Shaping a nanobody against SkfE

The starting design is a 124-residue nanobody set against a mostly helical patch of SkfE, the SkfA peptide export ATP-binding protein from Kocuria. All structures and effects on binding here come from prediction, with no laboratory test behind them.

Target sequence: MPENPTPRRATDGRDNNTATGTPLLDVNSVTCGYERAPLVEDVTFRLVRGEAIVLTGPNGAGKSTLLRTLAAQQRALSGELRLSGRPMIENSLFYRQNVSSLFDEDAFLPGLTVRQHLQLVARGHRMPEPDTAVDQALDEFGLIERAAVSPYELSSGQRRRALLATTFLRPFALLILDEPEQRLDGEMRSWLTARLVEHRESGAGILVATHDQGLADAVGTSRVALDAHGGWKLHGSSTNDPHGSA

Starting nanobody: QVQLQESGGGLVQTGGSLRLSCKASGRTSRLRVMAWSRQAPGKQREFVASIYILVDFTYYSGSVKGRFTVSRDNAKETVYLQMNDLKPEDSAVYYCAARRRFIFGNRLERYEYWGRGTQVTVSS

Here is the predicted structure of the unmutated complex.
């Protein structure tokens, strides 16, 4: 049986970045929002490989805006972001090789079937066996029988699974996920949670906003809690505990 | 390279309880899901319950939900099926299964490793 060309990180999947080494994501005094309406101010924290930060807070506190800013998809009002010690630049090859993200919009290439969309993603990331990887992703996300239709012909739940398939298909070191459980039933939410734990245990860094308490409890190693007034707090992080073994 | 061994089957009266065990041995570090299935005489094998090993999340078929509980002892690499309030229609050979892949759904044909089964008989 052929090997999966998209390597899942095994238990040895850590890069040489130990718990005391260079953080995967380094957030320094980042303020996000709009010039006349900052939403979250002076955010500072680090994420190392094998850690997962759950972003919590009331609706409207700025969770999605902060995630987009930390993904370099929205410009910070101030502060600095580094990805493995390098400036975080969305259009760079380094960023594209290391960051995979999921937000609420349907980010499918127009005019393509689900299979064709995944094939283009796999080839764009130069995966060694792109067609095999795509077949495996379609199978894993329960999309084999709908692979030949447009993503816009899928139910909302099927379309969400296709977005998740796109997100997990390609290689990454850092996952940034905005409510990835949306439109999924309980079985799929539990499946997603287990898969996120596997990636974290294999050395991925995860930054996730979720309303699913089971996902938050199982995946998260620490929390960043936003309040409704632009403030934030970090809970449970141990930058002095390199436990991120996997 | 993974071996599954069930134990704990037997005869029990309606309304009684029974606990099945499934011990996994061999190269178990890659296992991700373990499950229980059952097959009554003349019927198709059916899914009963499963557990995601990394997070201990469990799933149950509608016919057993609320009566059966799956649990795991990671140190012993053993999965349990606690069966309460047993009914005659629960009589079957119960099989343990395991797989390494995170495949959405609980389709039995996706499981890579199977035990030999243990008989559960519920008398009236």

Residues are numbered sequentially along each chain, without an antibody numbering scheme. The binder's CDR2 lies along the target helix running from E187 to E198, and R32 of CDR1 forms a salt bridge with E198. CDR3 reaches between that helix and the target's D139, E140 and F141. Each variant is made from the best design so far, called the parent.

We begin with V55D+Y59H in CDR2. V55 rests on the target's A194 and V197, while Y59 hydrogen-bonds to S190 and the backbone of E187. The model says the pair greatly weakens the interface, and the parent stays. No reliable pose emerges. A charge on a nonpolar patch and a shorter reach at 59 could each be responsible.

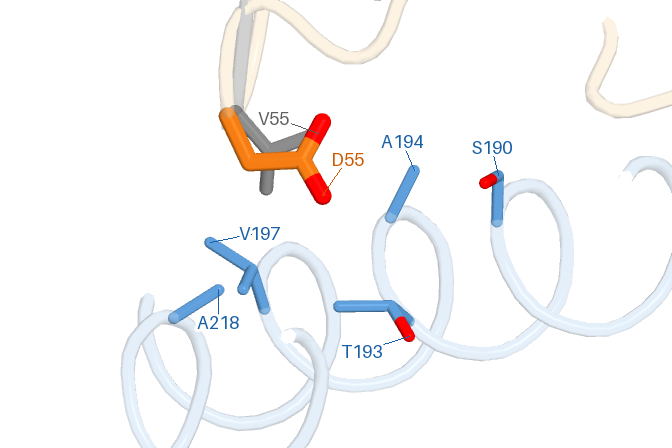
V55D laid onto the parent's pose near target T193, A194 and V197, with the old side chain gray, the new one orange and target residues blue. Throughout, dashed lines are the polar contacts of just the one model drawn; the text goes by what most predictions agree on, which may be fewer bonds.

Next is F104Y in CDR3. F104 sits among the target's F141, R161, E187 and M188, with a backbone-to-backbone hydrogen bond to E140. Predicted engagement intensifies greatly, and this variant becomes the parent. Tyrosine keeps those contacts, adds G142 and hydrogen-bonds to D185, although the binder's N106 loses its bond to E187. The pocket seems to suit an aromatic ring with a polar tip.

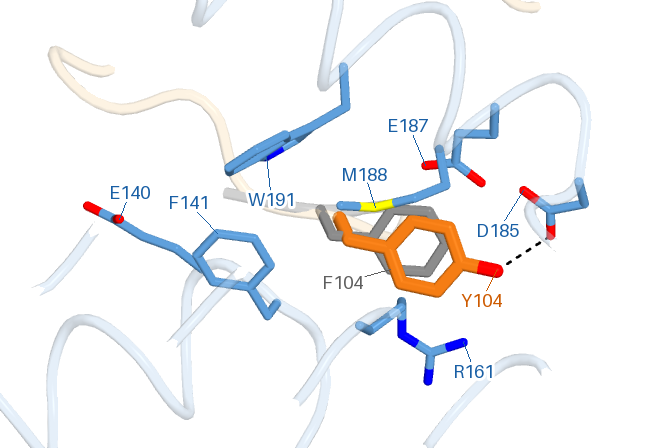
F104Y among target F141, R161, D185 and M188.

F102I changes a CDR3 residue that lies against the target's W191, A194, R195 and E198 and bonds to W191 through its backbone. In predicted binding the variant is on par with the parent, which is retained. Isoleucine makes the same contacts, suggesting that this position does not need a ring.

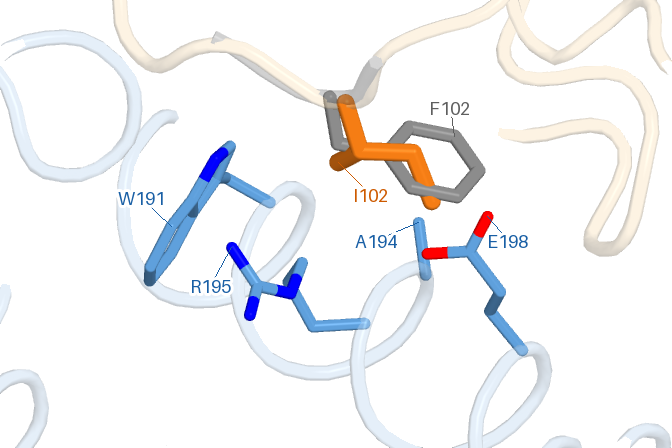
F102I beside target W191, A194, R195 and E198.

R101I replaces the CDR3 arginine that forms salt bridges with the target's D139 and E140. The binder's modelled hold is much weaker, and the substitution is dropped. Isoleucine only grazes Q136 and E140. Losing the positive charge beside two carboxylates is the likely cost.

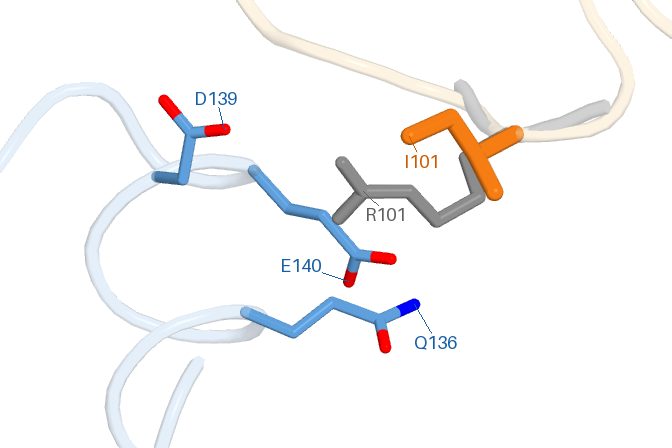
R101I near target Q136, D139 and E140.

Y52G+F102R+Y104I alters the binder's contact with target S190 and A194, its contact around W191, and the ring beside F141. Relative to the parent, the predicted interaction is far weaker, so none is kept. The model cannot place this binder with confidence. Three aromatic side chains go at once, plausibly taking too much packing with them.

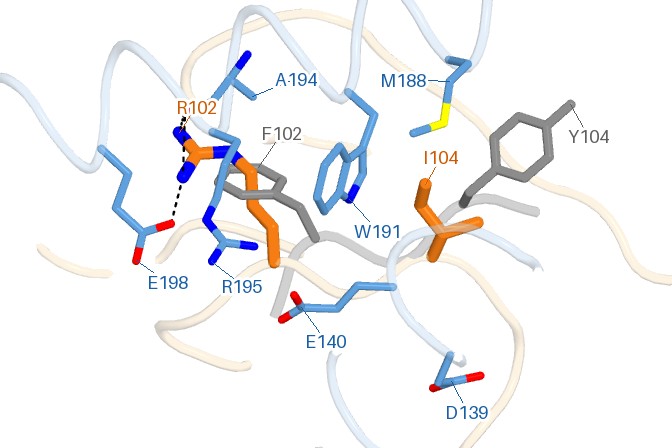
Y104I and F102R near target E140, M188, W191 and R195.

In V55Y+F57Y+F102D, all three old residues lie on one target helix: V55 on A194 and V197, F57 on S190 and T193, and F102 around W191. The model says the interface is greatly weakened, and the parent stands. The binder shifts, putting Y55 and Y57 near the target's L120 and pairing D102 with R96. Bulk at 55 or an acid near the target's E198 may disfavor the original pose, and the new contacts evidently do not compensate.

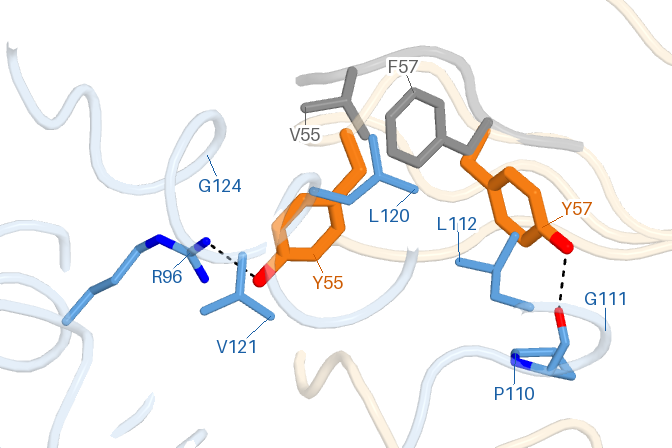
V55Y and F57Y near target P110, L112, L120 and V121, with the old binder laid onto the new pose.

R32S+R101W+G105Q replaces the arginines paired with target E198, D139 and E140, along with a glycine whose backbone bonds to E187. Engagement likely fades sharply, and the variant is set aside. There is no dependable pose to inspect. The loss at 101 fits the R101I result, but the other substitutions may contribute.

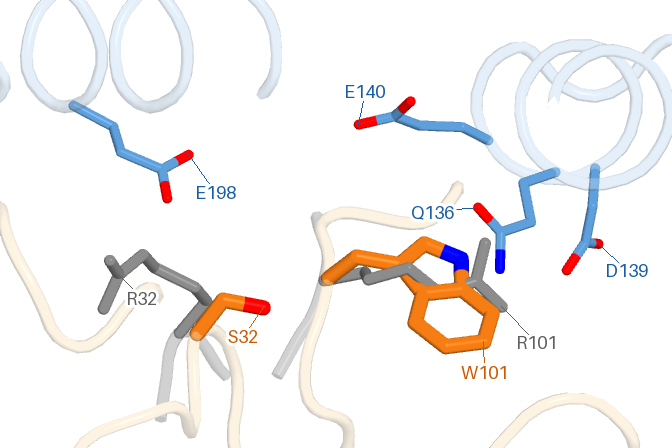
R101W and R32S near target D139, E140 and E198.

Y52L+F102L exchanges two rings, one on the target's S190 and A194, the other along W191, A194, R195 and E198. This presumably makes the binder superior to the parent, and both substitutions are carried forward. L52 keeps the tyrosine's contacts, while L102 leaves E198 and adds a backbone hydrogen bond to R195. Leucine may let CDR3 settle better against the helix, though neither change is tested alone.

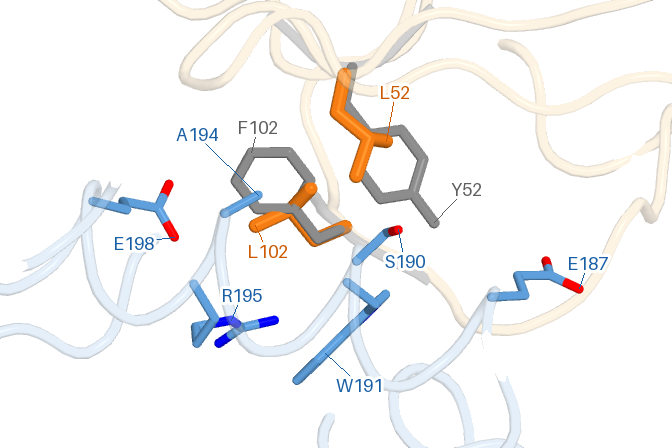
F102L and Y52L along target S190, W191, A194 and R195.

R101Y again replaces the partner of the target's D139 and E140. The predicted hold is weaker, so arginine stays. Tyrosine merely brushes Q136. As with isoleucine, a neutral side chain appears unable to make up for the salt bridges.

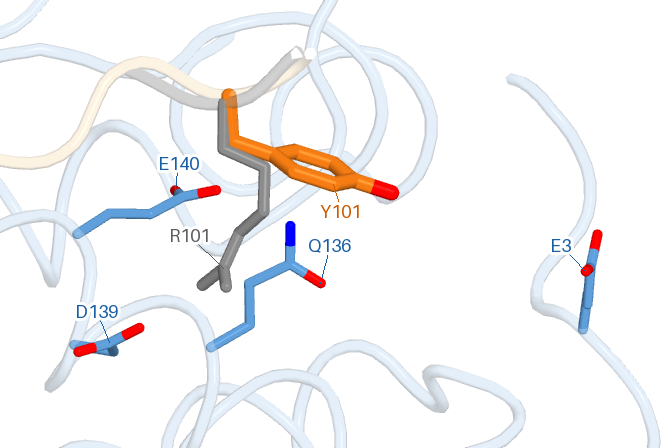
R101Y near target Q136, D139 and E140.

Consider F57T+I103K+Y104D. F57 touches the target's S190, T193 and G214, I103 rests on E140, and Y104 occupies the pocket by F141 and M188. The computed interaction is far weaker than the parent's, and the variant is discarded. No convincing pose forms. One suspect is aspartate at 104, which removes the ring and brings negative charge to an acidic neighborhood.

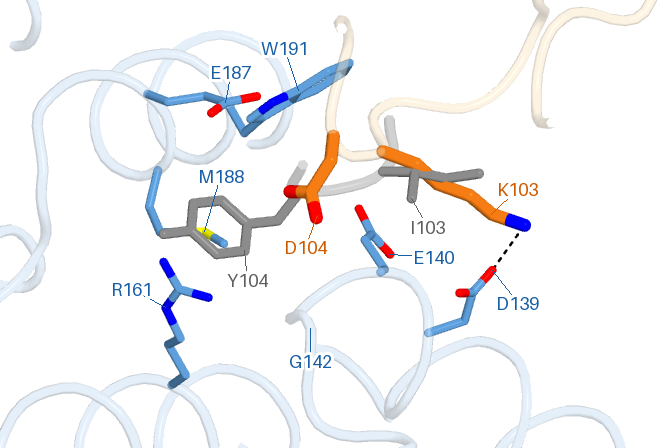
Y104D and I103K near target E140, R161, E187 and M188.

L52Y+V55I+F57K reworks CDR2, where L52 touches the target's S190 and A194, V55 covers T193, A194 and V197, and F57 meets S190, T193 and G214. The model says the set strengthens the interface, making it the new parent. The restored Y52 now hydrogen-bonds to E187 and leans on W191, I55 extends to S190 and A218, and K57 makes little contact. The binder's Y59 gains bonds to S190 and the G186 backbone, while Y104 loses its bond to D185. Fuller packing and added CDR2 hydrogen bonds may explain the gain, which belongs to the set as a whole.

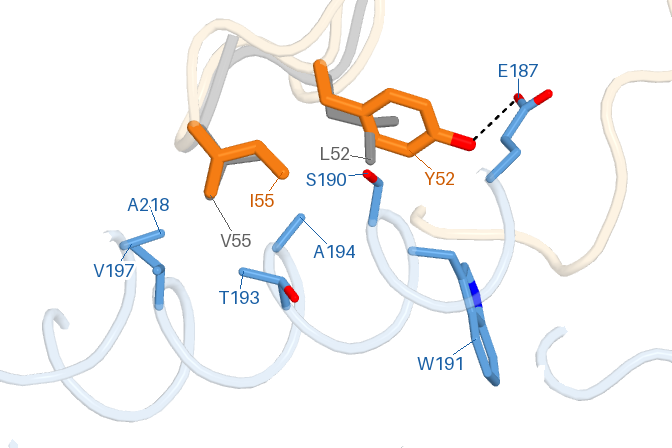
V55I and L52Y against target E187, W191, A194, V197 and A218.

Y59F+R110K changes the tyrosine bonded to target G186 and S190 and the CDR3 arginine paired with D139. Engagement likely fades, and the parent is kept. K110 preserves the salt bridge. F59 still lies on E187 and S190 but makes neither hydrogen bond, and the binder's Y52 loses its bond to E187. The missing hydroxyl is the likelier cause, though the lysine cannot be excluded.

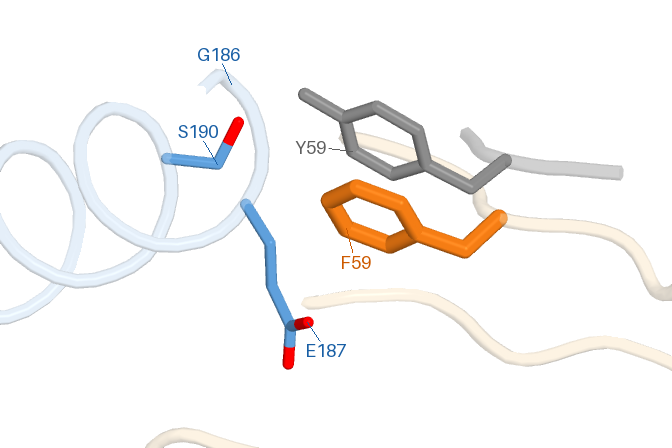
Y59F beside target G186, E187 and S190.

Y59W changes only that tyrosine, with its bonds to the target's G186 and S190. In predicted binding the variant is inferior to the parent and is not adopted. Tryptophan covers G186, E187 and S190 without hydrogen-bonding to them, and Y52 again lets go of E187. A larger ring apparently cannot stand in for the hydroxyl.

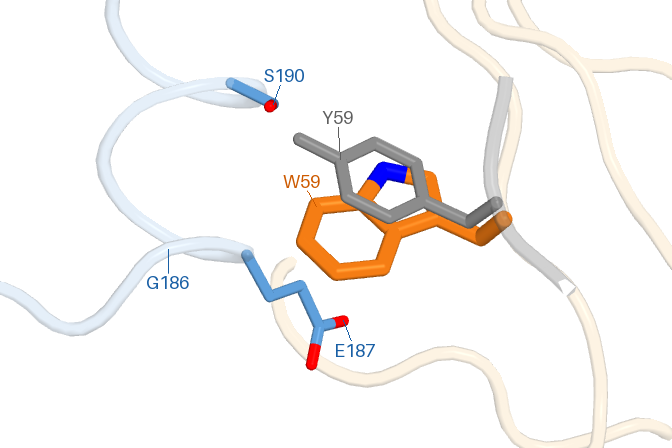
Y59W against target G186, E187 and S190.

Y59N puts a small polar residue in place of the same tyrosine on target E187 and S190. The modelled hold is weaker, so tyrosine remains. Asparagine scarcely reaches E187, and the Y52 bond is lost here too. Together these variants suggest that position 59 needs both the ring's reach and a polar tip.

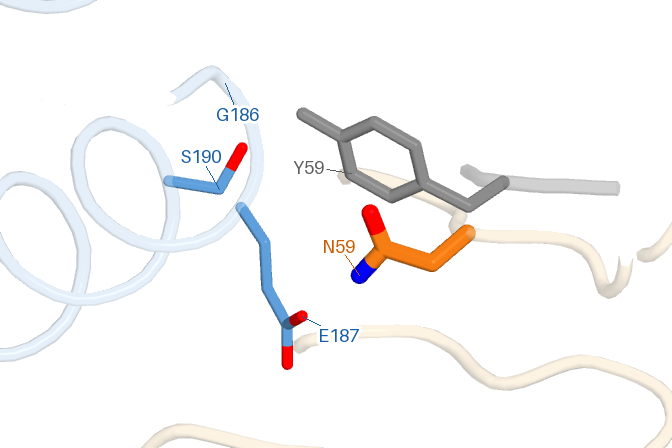
Y59N near target G186, E187 and S190.

K57Y+Y104F changes a lysine that just skims the target's S190 and a tyrosine that now hydrogen-bonds to R161. Relative to the parent, the predicted interaction is weaker, and neither is kept. Y57 settles on S190, while F104 stays in the pocket but loses R161 and G142. The binder's Y52 and Y59 also lose their bonds to E187 and G186. The result agrees with the earlier preference for tyrosine at 104, although K57Y may share the cost.

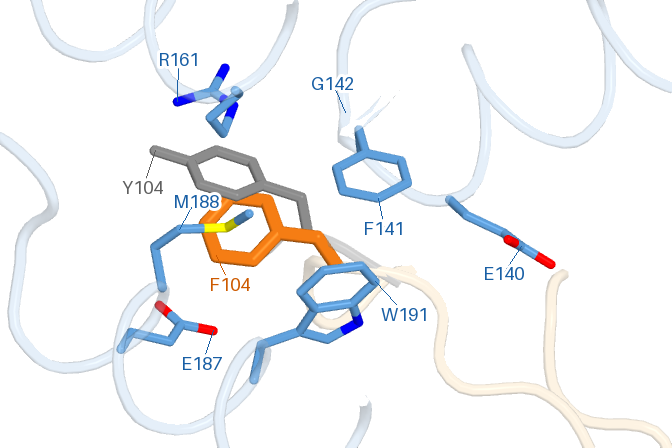
Y104F among target F141, G142, R161 and M188.

R32E+R101Q+Y104W replaces the arginines paired with target E198, D139 and E140, and the tyrosine bonded to R161. The model says the interface is greatly weakened, and the parent stays. No trustworthy pose results. Glutamate would be expected to repel E198, glutamine cannot form salt bridges, and tryptophan may crowd the pocket, but their effects cannot be separated.

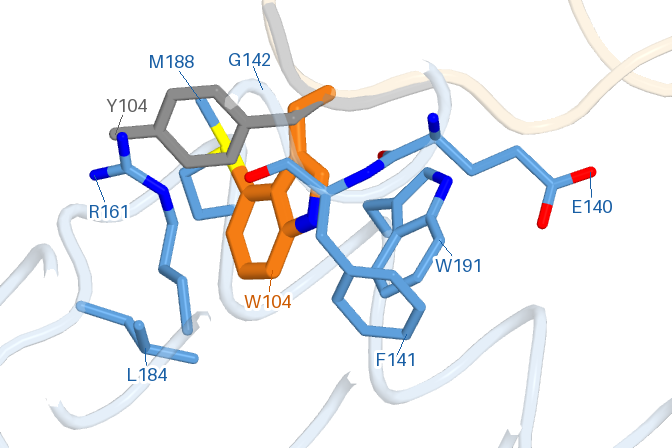
Y104W among target F141, R161, M188 and W191.

The best design overall is the parent established by L52Y+V55I+F57K. It differs from the start by V55I+F57K+F102L+Y104F's reverse, that is, V55I+F57K+F102L+F104Y, with position 52 back at tyrosine. It is predicted to bind far better than the start, with a confidently modelled interface.

Final nanobody: QVQLQESGGGLVQTGGSLRLSCKASGRTSRLRVMAWSRQAPGKQREFVASIYILIDKTYYSGSVKGRFTVSRDNAKETVYLQMNDLKPEDSAVYYCAARRRLIYGNRLERYEYWGRGTQVTVSS

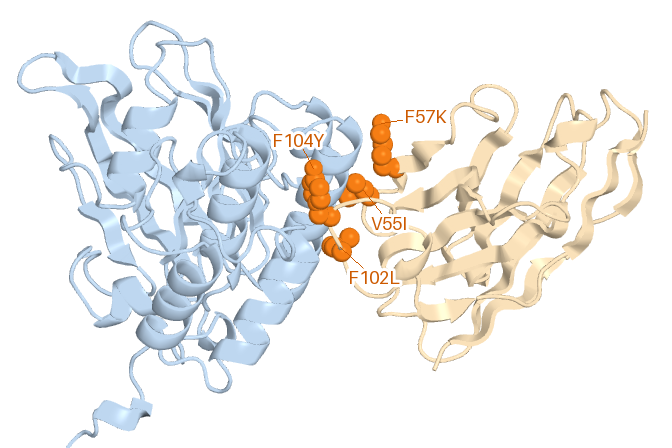
The final complex, with the target pale blue, the binder pale orange and side chains that differ from the start as orange spheres.

For this target, the predictions favor a binder that combines positive charge with two well-placed tyrosines. Arginine at 101 meets the target's D139 and E140, supported by R110 on D139 and R32 on E198, though those two are never changed alone. Tyrosine at 104 fills the pocket by the target's F141, R161 and M188, and tyrosine at 59 reaches G186 and S190. Between them, the helix face around A194 suits moderate hydrophobic side chains, such as isoleucine at 55 and leucine at 102. Position 52 accommodates leucine or tyrosine, the latter able to bond to E187, and 57 need contribute little packing.

The predictions argue against neutral residues at 101 and against trading away the hydroxyl at 59 or 104. Acidic substitutions at 32, 55, 102 or 104 also look risky on this carboxylate-rich surface, although each appears only alongside other changes.